The starting design is a nanobody, and in its computed pose it sits across a mostly greasy patch of a DUF4031 domain-containing protein, a member of a family named for a domain of unknown function. No binding has been measured for anything described here: the structures and the effects of every edit are computed predictions.

The target's sequence: MAVYVDDMKWPFKGMVMCHMLADTTEELHAMAALLGMERRWVQYPGTPKEHYDIPMQRRVLAVEAGAIEVNWRFVVGLIRSRRDDAT

The starting binder's sequence: QVQLVESGGGLVQAGGSLRLSCAASGRTLSTFTTGWFRQAPGKERESVAAIIAANGGLHYADSVKGRFTISRDNSKNTVYLQMNSLKPEDTAVYYCAAWGASGGNPYGLDLYWGQGTQVTVSS

Here is the predicted structure of the unmutated complex.
């Protein structure tokens, strides 16, 4: 069971954002709560794309709490595998 | 602004106990997620324990579950880490941290660190 943070970066209000996903919805929300993210900020809840957009400052805390750094190709593969499992 | 000061570190034999304290000034800790991180020589800093502001929940690293207890005394604006059954691999500099959303930008982060306190566990 793991939480992942990717390397896709985009600017937002003077910050740089990335994505955070997890193997389970429970793990995702537990890490988000630790980082101080509000649950209502989750994107695509209940779907294979379920994730949070997090700034790099929170990404640092996530990694220190055990999140695994991944590239965008890994994220695409994770989402694809979830869609295949749903068929 | 928040200033954090750790205390309670030291040298202890394996199997022993220590209690770390993190006293805050400037603002109350009750609105922040607060916790402890540690960094051993040559290793990345890692989370140890935290008290989550949103729900009061507790977080522990797997390596310390059942041995360490985090707590907060709001009247003293202080967070504690009770460390029992210490092992040599617990040797590290322990840092107190507090974090929460920045004013005006909920995705922004206010993050404050203490100076660190050394814990050394001898075999």

Residues are numbered in order along each chain as shown, not by an antibody scheme. The binder's third loop does much of the work. Its Tyr107 lies against the target's Phe12, Met15, Met17, Met37 and Trp41, Pro106 also rests on Trp41, and Leu109 covers Gln57 and Arg58. The backbones of Pro106, Tyr107 and Gly108 all hydrogen-bond to Arg58. Trp99, in the same loop, packs on Leu61, and its side chain hydrogen-bonds to the backbone of Leu34. From the second loop, Ile52 and His59 cover Leu34, with Ile52 also reaching Ala33. The framework adds Phe37 on Leu61 and Glu64, Arg45 in a salt bridge with Glu64, and Ser47 beside Ala65. Each round below edits the best design so far, called the current lead.

If we swap in the Ala101 to Pro, Gly108 to Tyr variant, does the binder hold onto the target any differently? Both positions are in the third loop. Ala101 only grazes the target's Arg58, while Gly108 has no side chain to offer and contributes a backbone hydrogen bond to Arg58. Yes, it is predicted to hold on better, and the double edit becomes the current lead. Tyr108 keeps the backbone bond, packs on Met15 and adds a side-chain hydrogen bond to the backbone of Gly14. Pro101 makes only slight contact, with Gly36 and Arg58. The new tyrosine probably helps by filling space that glycine leaves empty, but this round alone cannot divide the credit.

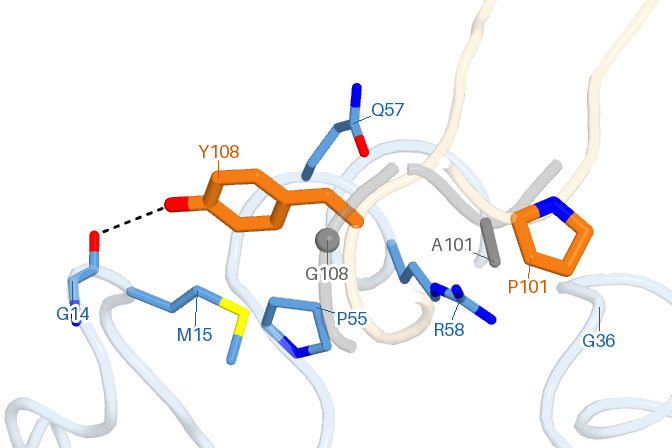
Ala101 to Pro and Gly108 to Tyr, with the old side chains in gray, the new ones in orange and the target's residues, including Gly14, Met15 and Arg58, in blue. Here and below, any dashes link polar atoms that lie close in one sampled model; the description keeps to bonds found in a majority of the models.

Does the Leu109 to Phe variant weaken or strengthen the association of the binder with the target? Leu109, near the end of the third loop, packs on the target's Gln57 and Arg58, and its backbone hydrogen-bonds to Gln57. The prediction is that the edit weakens it, by a wide margin, so the lead stands. Phe109 still packs on Arg58 but loses both contacts with Gln57. Nearby, Tyr107 comes away from Trp41 and Tyr108 loses its bond to Gly14. The bulkier ring likely fits poorly here and disturbs its neighbors.

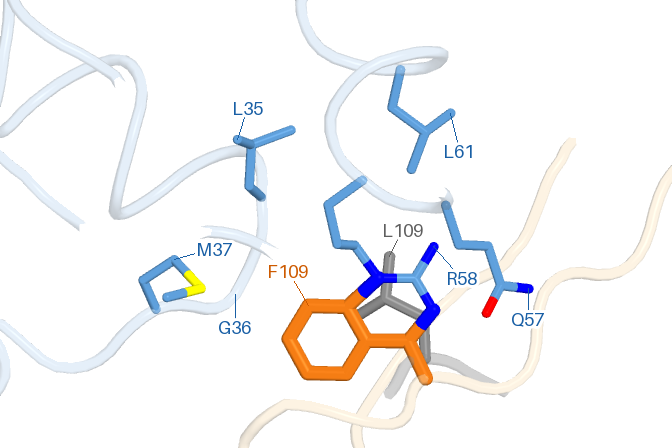
Leu109 to Phe beside the target's Gln57, Arg58 and Leu61.

Determine whether binding rises after Thr33 to Phe together with Tyr108 to Gln. Thr33, in the first loop, only brushes the target's Leu34. Tyr108 packs on Met15, bonds to the backbone of Gly14 through its side chain, and bonds to Arg58 through its own backbone. No, predicted binding falls a long way, and the lead is unchanged. Neither new residue can be placed with confidence. Glutamine lacks the aromatic ring that lies on Met15, which may be part of the problem, but the two edits cannot be separated here.

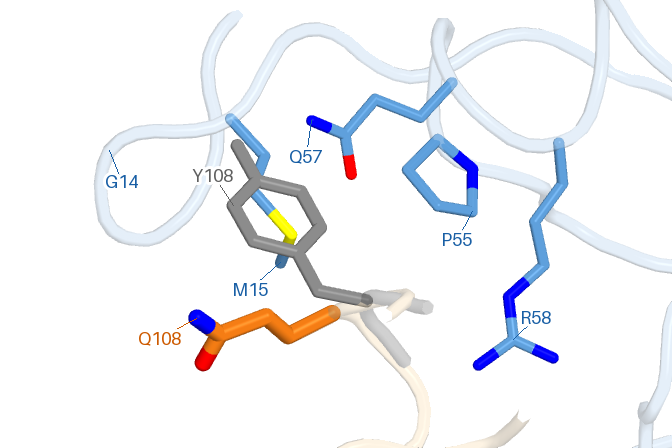
Tyr108 to Gln, from the variant that also carries Thr33 to Phe, near the target's Gly14, Met15 and Arg58.

Is binding to the target worse or better with Ala50 to Asp? Ala50 sits in the second loop and makes only a marginal contact with the target's Leu34. Much worse, according to the prediction, and the edit is not carried forward. The model gives no trustworthy position for Asp50, so there are no new contacts to read. A likely reason is that a negative charge is poorly suited to a spot facing a greasy leucine.

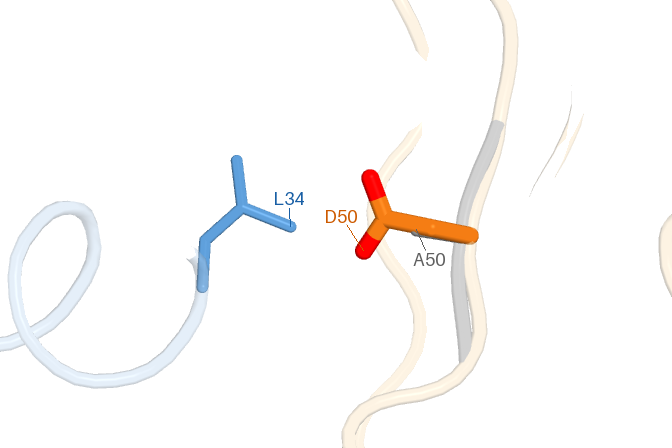
Ala50 to Asp, laid onto the earlier design's pose, near the target's Leu34.

Does the pair Tyr107 to Arg and Leu109 to Val weaken or strengthen binding to the target? Tyr107 packs on the target's Met15, Met17 and Trp41 in the current lead, and its backbone bonds to Arg58. Leu109 covers Gln57 and Arg58 and has its backbone bond to Gln57. The pair is expected to weaken binding severely, and the lead remains as it was. Neither replacement settles into a reliable position. Arginine brings a positive charge to a largely greasy pocket, and valine is smaller than leucine. Either could hurt, and the round does not say which matters more.

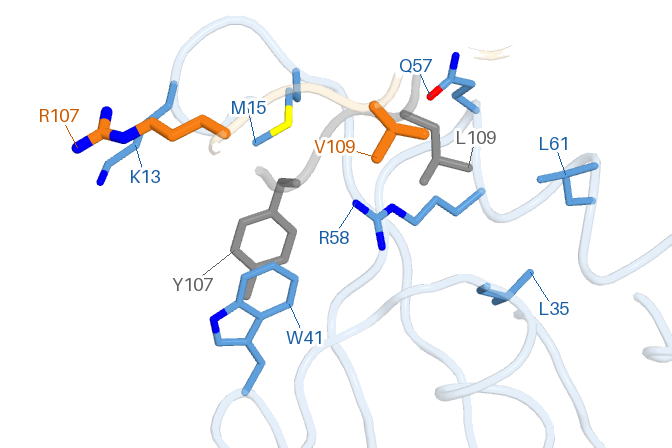
Tyr107 to Arg and Leu109 to Val, laid onto the earlier design's pose, with the target's Met15, Trp41, Gln57 and Arg58.

If we swap in the His59 to Tyr variant, does the binder hold onto the target any differently? His59, in the second loop, packs on the target's Leu34. Yes, it is predicted to lose some hold, a plain setback rather than a collapse, and His59 stays. Tyr59 still packs on Leu34 and even gains a side-chain hydrogen bond to the backbone of Ala65. Across the interface, though, Tyr108 loses its bond to Gly14. The larger side chain may gain locally at a cost elsewhere, so an added hydrogen bond is no guarantee of a better design.

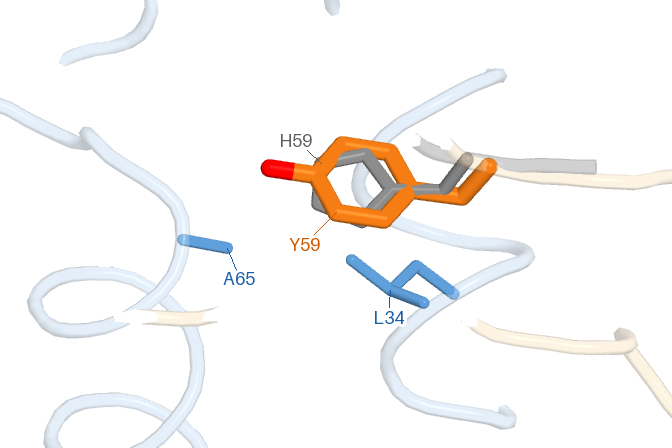
His59 to Tyr beside the target's Leu34 and Ala65.

Does the Tyr107 to Phe, Leu109 to Met variant weaken or strengthen the association of the binder with the target? Tyr107 lies on the target's Met15, Met17 and Trp41 and Leu109 on Gln57 and Arg58, each with a backbone hydrogen bond as well. The prediction is that the pair weakens it, plainly but not drastically, so neither edit is kept. Phe107 holds the old contacts and adds Phe12 and Met37, while Met109 keeps its own and adds Leu61. The contact picture therefore looks fuller, and it does not explain the decline. One possibility is that phenylalanine misses the polar hydroxyl of tyrosine.

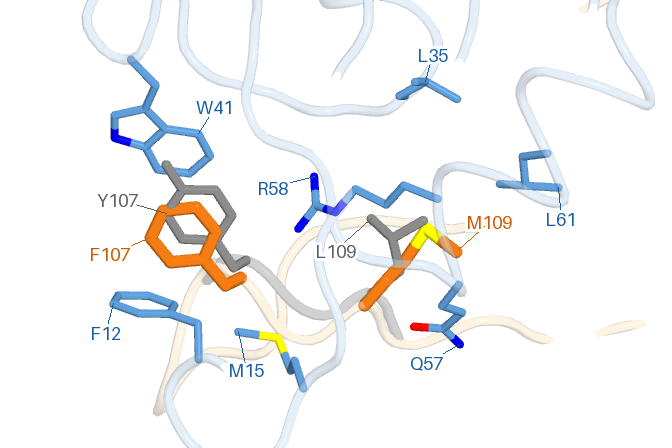
Tyr107 to Phe and Leu109 to Met, near the target's Phe12, Met15, Trp41, Gln57 and Leu61.

Determine whether binding rises after Thr33 to Ile. In the lead, Thr33 just touches the target's Leu34. No, it is predicted to fall sharply, and Thr33 remains. Ile33 reaches Ala33, Leu34, Leu35 and Gly36, but only lightly. Meanwhile Arg45 no longer packs on Glu64, and Tyr108 loses its bond to Gly14. The bulkier side chain may push the binder slightly out of place, trading good contacts for faint ones.

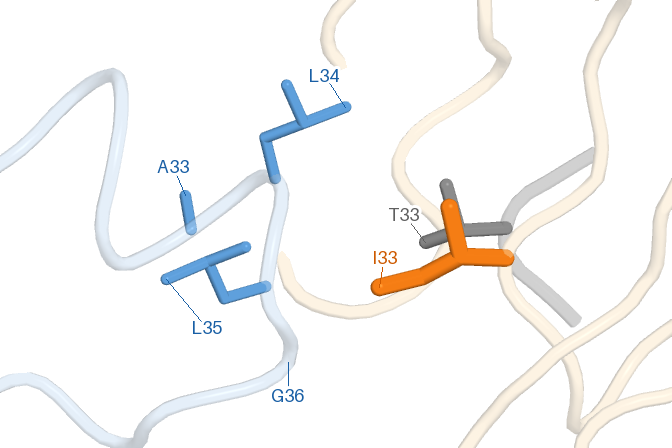
Thr33 to Ile near the target's Ala33, Leu34, Leu35 and Gly36.

Is binding to the target worse or better with Pro101 to Phe? Pro101, which arrived in the first round, has slight contact with the target's Gly36 and Arg58. Far worse, by prediction, and proline keeps its place. The model cannot settle where Phe101 goes. A large ring probably has no ready space at this point in the loop, although the missing pose leaves that unproven.

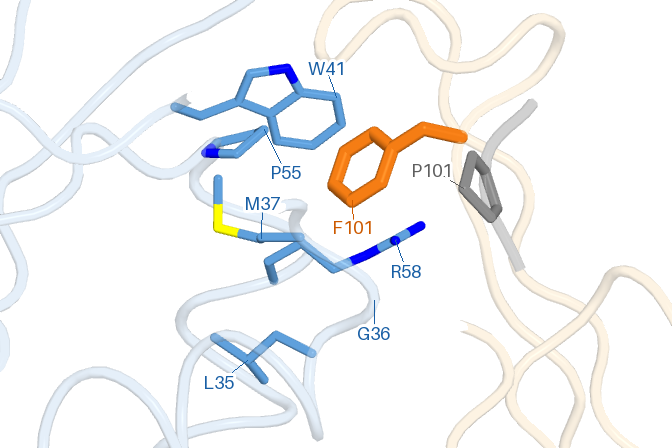
Pro101 to Phe, with the target's Gly36, Trp41 and Arg58 among the residues nearby.

Does Pro106 to Leu weaken or strengthen binding to the target? Pro106 packs on the target's Trp41, and its backbone hydrogen-bonds to Arg58. It is predicted to weaken binding badly, leaving the lead unchanged. Leu106 makes both of the same contacts, but its neighbor Tyr107 no longer packs on Trp41. Leucine is more flexible than proline, which may let this part of the loop shift.

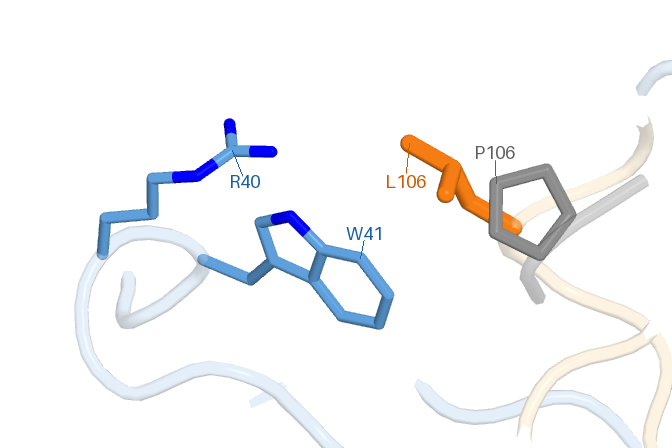
Pro106 to Leu beside the target's Trp41 and Arg40.

If we swap in the Leu109 to Pro variant, does the binder hold onto the target any differently? Leu109 still has its packing on the target's Gln57 and Arg58 and its backbone bond to Gln57. Yes, it is expected to lose much of its hold, so leucine stays. Pro109 has no dependable position in the model. Proline's rigid ring restricts the backbone, a likely handicap where the backbone itself makes a bond.

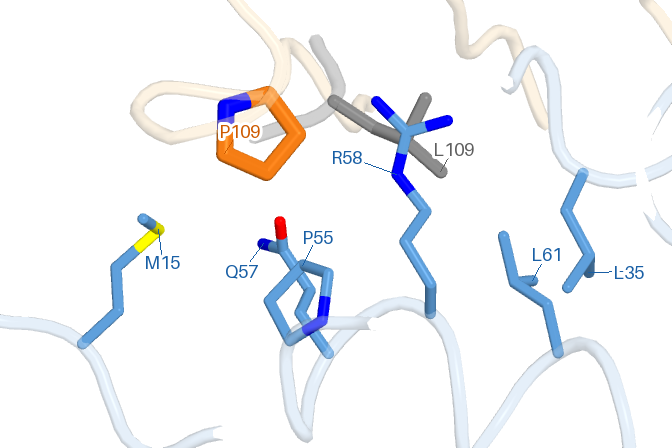
Leu109 to Pro near the target's Gln57, Arg58 and Leu61.

Does the Tyr108 to Gly variant weaken or strengthen the association of the binder with the target? This edit undoes half of the first round while leaving Pro101 in place. Tyr108 packs on the target's Met15, bonds to the backbone of Gly14, and has a backbone bond to Arg58. The prediction is a much weaker association, and tyrosine is retained. Gly108 cannot be placed confidently. Since only this residue changes, the result suggests that the lead depends heavily on the tyrosine side chain, though it leaves open what Pro101 adds.

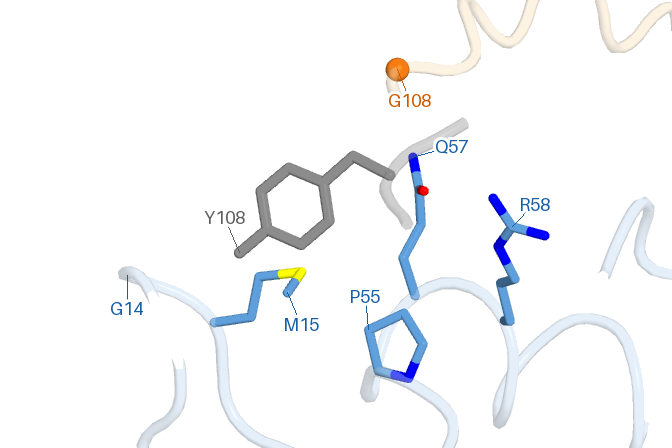
Tyr108 to Gly, laid onto the earlier design's pose, near the target's Gly14, Met15 and Arg58.

Determine whether binding rises after Pro106 to Arg. Pro106 is again the residue resting on the target's Trp41, with its backbone bonded to Arg58. Yes, it is predicted to rise, and Arg106 joins Pro101 and Tyr108 in the current lead. Arg106 repeats both of proline's contacts, while Tyr107 gives up Trp41 and Tyr108 gives up its bond to Gly14. The contact list alone would not suggest a gain. A plausible reason is that arginine's positive charge is attracted to the aromatic face of tryptophan, something neither proline nor leucine can offer.

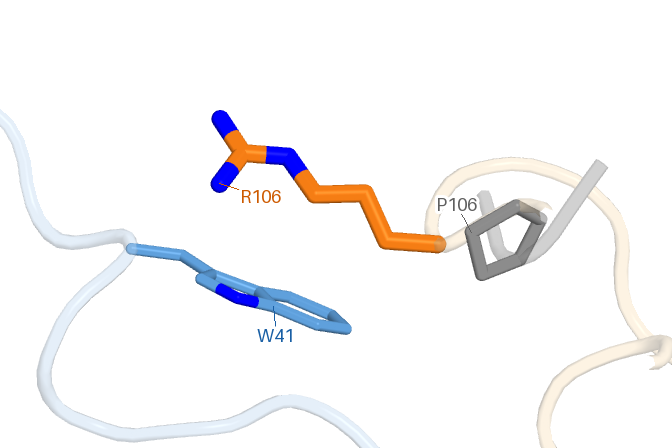
Pro106 to Arg beside the target's Trp41.

Is binding to the target worse or better with Tyr107 to Phe and Leu111 to Thr? Tyr107 now packs on the target's Phe12, Met15 and Met17, and Leu111 has a faint contact with Gln57. Much worse, the prediction says, so both original residues stay. Phe107 and Thr111 touch exactly what their predecessors touched. Elsewhere, Trp99 gains packing on Leu35 and Arg45 loses its packing on Glu64. These small shifts do not account for so large a drop, and the two edits cannot be told apart.

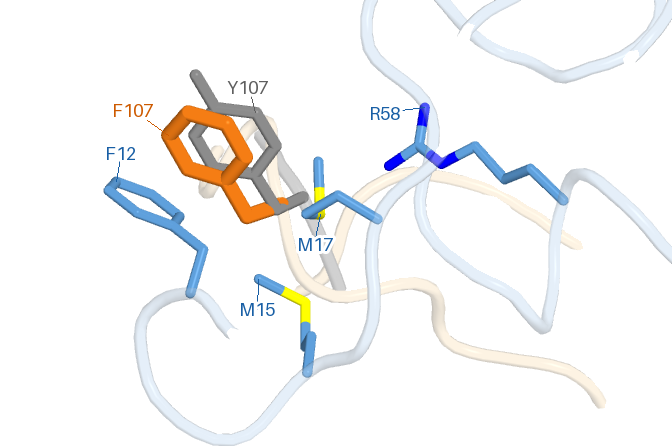
Tyr107 to Phe, from the variant that also carries Leu111 to Thr, near the target's Phe12, Met15 and Met17.

Does Ile52 to Phe weaken or strengthen binding to the target? Ile52, in the second loop, packs on the target's Ala33 and Leu34. It is predicted to weaken binding greatly, and isoleucine holds its position. Phe52 has no reliable placement. Both side chains are greasy, so size and shape are the likelier trouble: the ring may be too big for this spot.

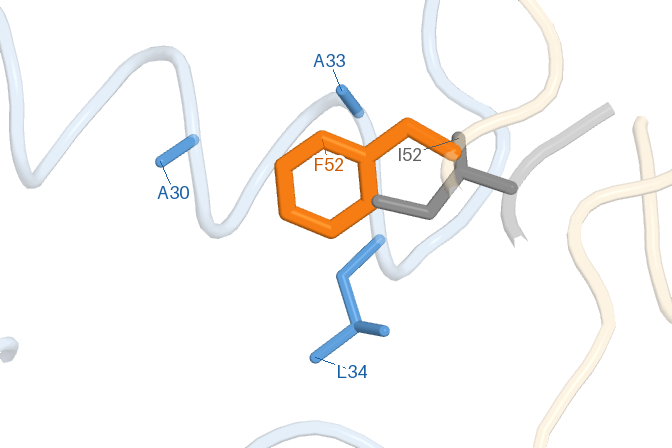
Ile52 to Phe near the target's Ala30, Ala33 and Leu34.

If we swap in the Gly104 to Ser variant, does the binder hold onto the target any differently? Gly104 is in the third loop but has no steady contact with the target. Not really; predicted binding is about the same, and the lead keeps its glycine. Ser104 makes no steady contact either, which fits the flat result.

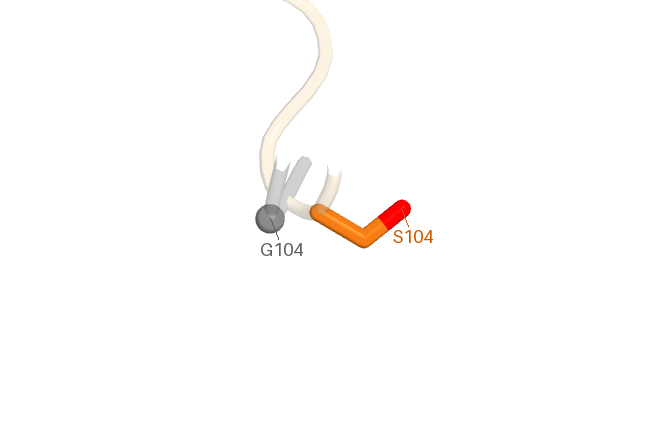
Gly104 to Ser, at a point in the loop with no target residue close enough to draw.

The best design overall is therefore the lead set by Pro106 to Arg. It differs from the start by Pro101, Arg106 and Tyr108, and it is predicted to bind far better than the starting design. In its final pose, Tyr108 packs on the target's Met15 and its side chain bonds to the backbone of Lys13.

The final binder's sequence: QVQLVESGGGLVQAGGSLRLSCAASGRTLSTFTTGWFRQAPGKERESVAAIIAANGGLHYADSVKGRFTISRDNSKNTVYLQMNSLKPEDTAVYYCAAWGPSGGNRYYLDLYWGQGTQVTVSS

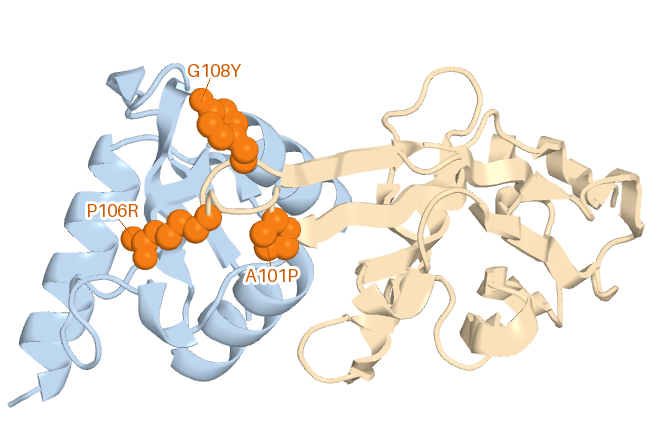
The whole final complex, with the target in pale blue, the binder in pale orange, and the side chains that differ from the start as orange spheres.

What does this target want from a binder? The predictions favor a third loop that lays a run of well-chosen side chains over the target's greasy strands and the neighboring Trp41 and Arg58. At 108, they favor tyrosine, which covers Met15; glycine alone is much poorer, and glutamine fails in company with another edit. At 107, they favor keeping tyrosine against Phe12, Met15 and Met17. Arginine and phenylalanine both do worse there, but always alongside a second edit, so that advice is less secure. At 106, beside Trp41, arginine is favored over proline, and proline over leucine. At 109, leucine suits Gln57 and Arg58, while phenylalanine and proline are costly; valine and methionine were tried only with changes at 107.

Around Leu34, the predictions favor restraint: isoleucine at 52, histidine at 59, threonine at 33 and a small, uncharged alanine at 50. Larger side chains at 33, 52 and 59 lose ground, as does a negative charge at 50. Proline is preferred to phenylalanine at 101, though its own share of the first gain is unknown. Phe37, Arg45, Ser47 and Trp99 hold steady places in the final interface, with Arg45 pairing its charge with Glu64, but they were never edited, so their importance is inferred from contacts alone. The broader lesson is to match size and charge to each spot, and to be wary of counting contacts: several edits keep or add them and are still predicted to bind less well.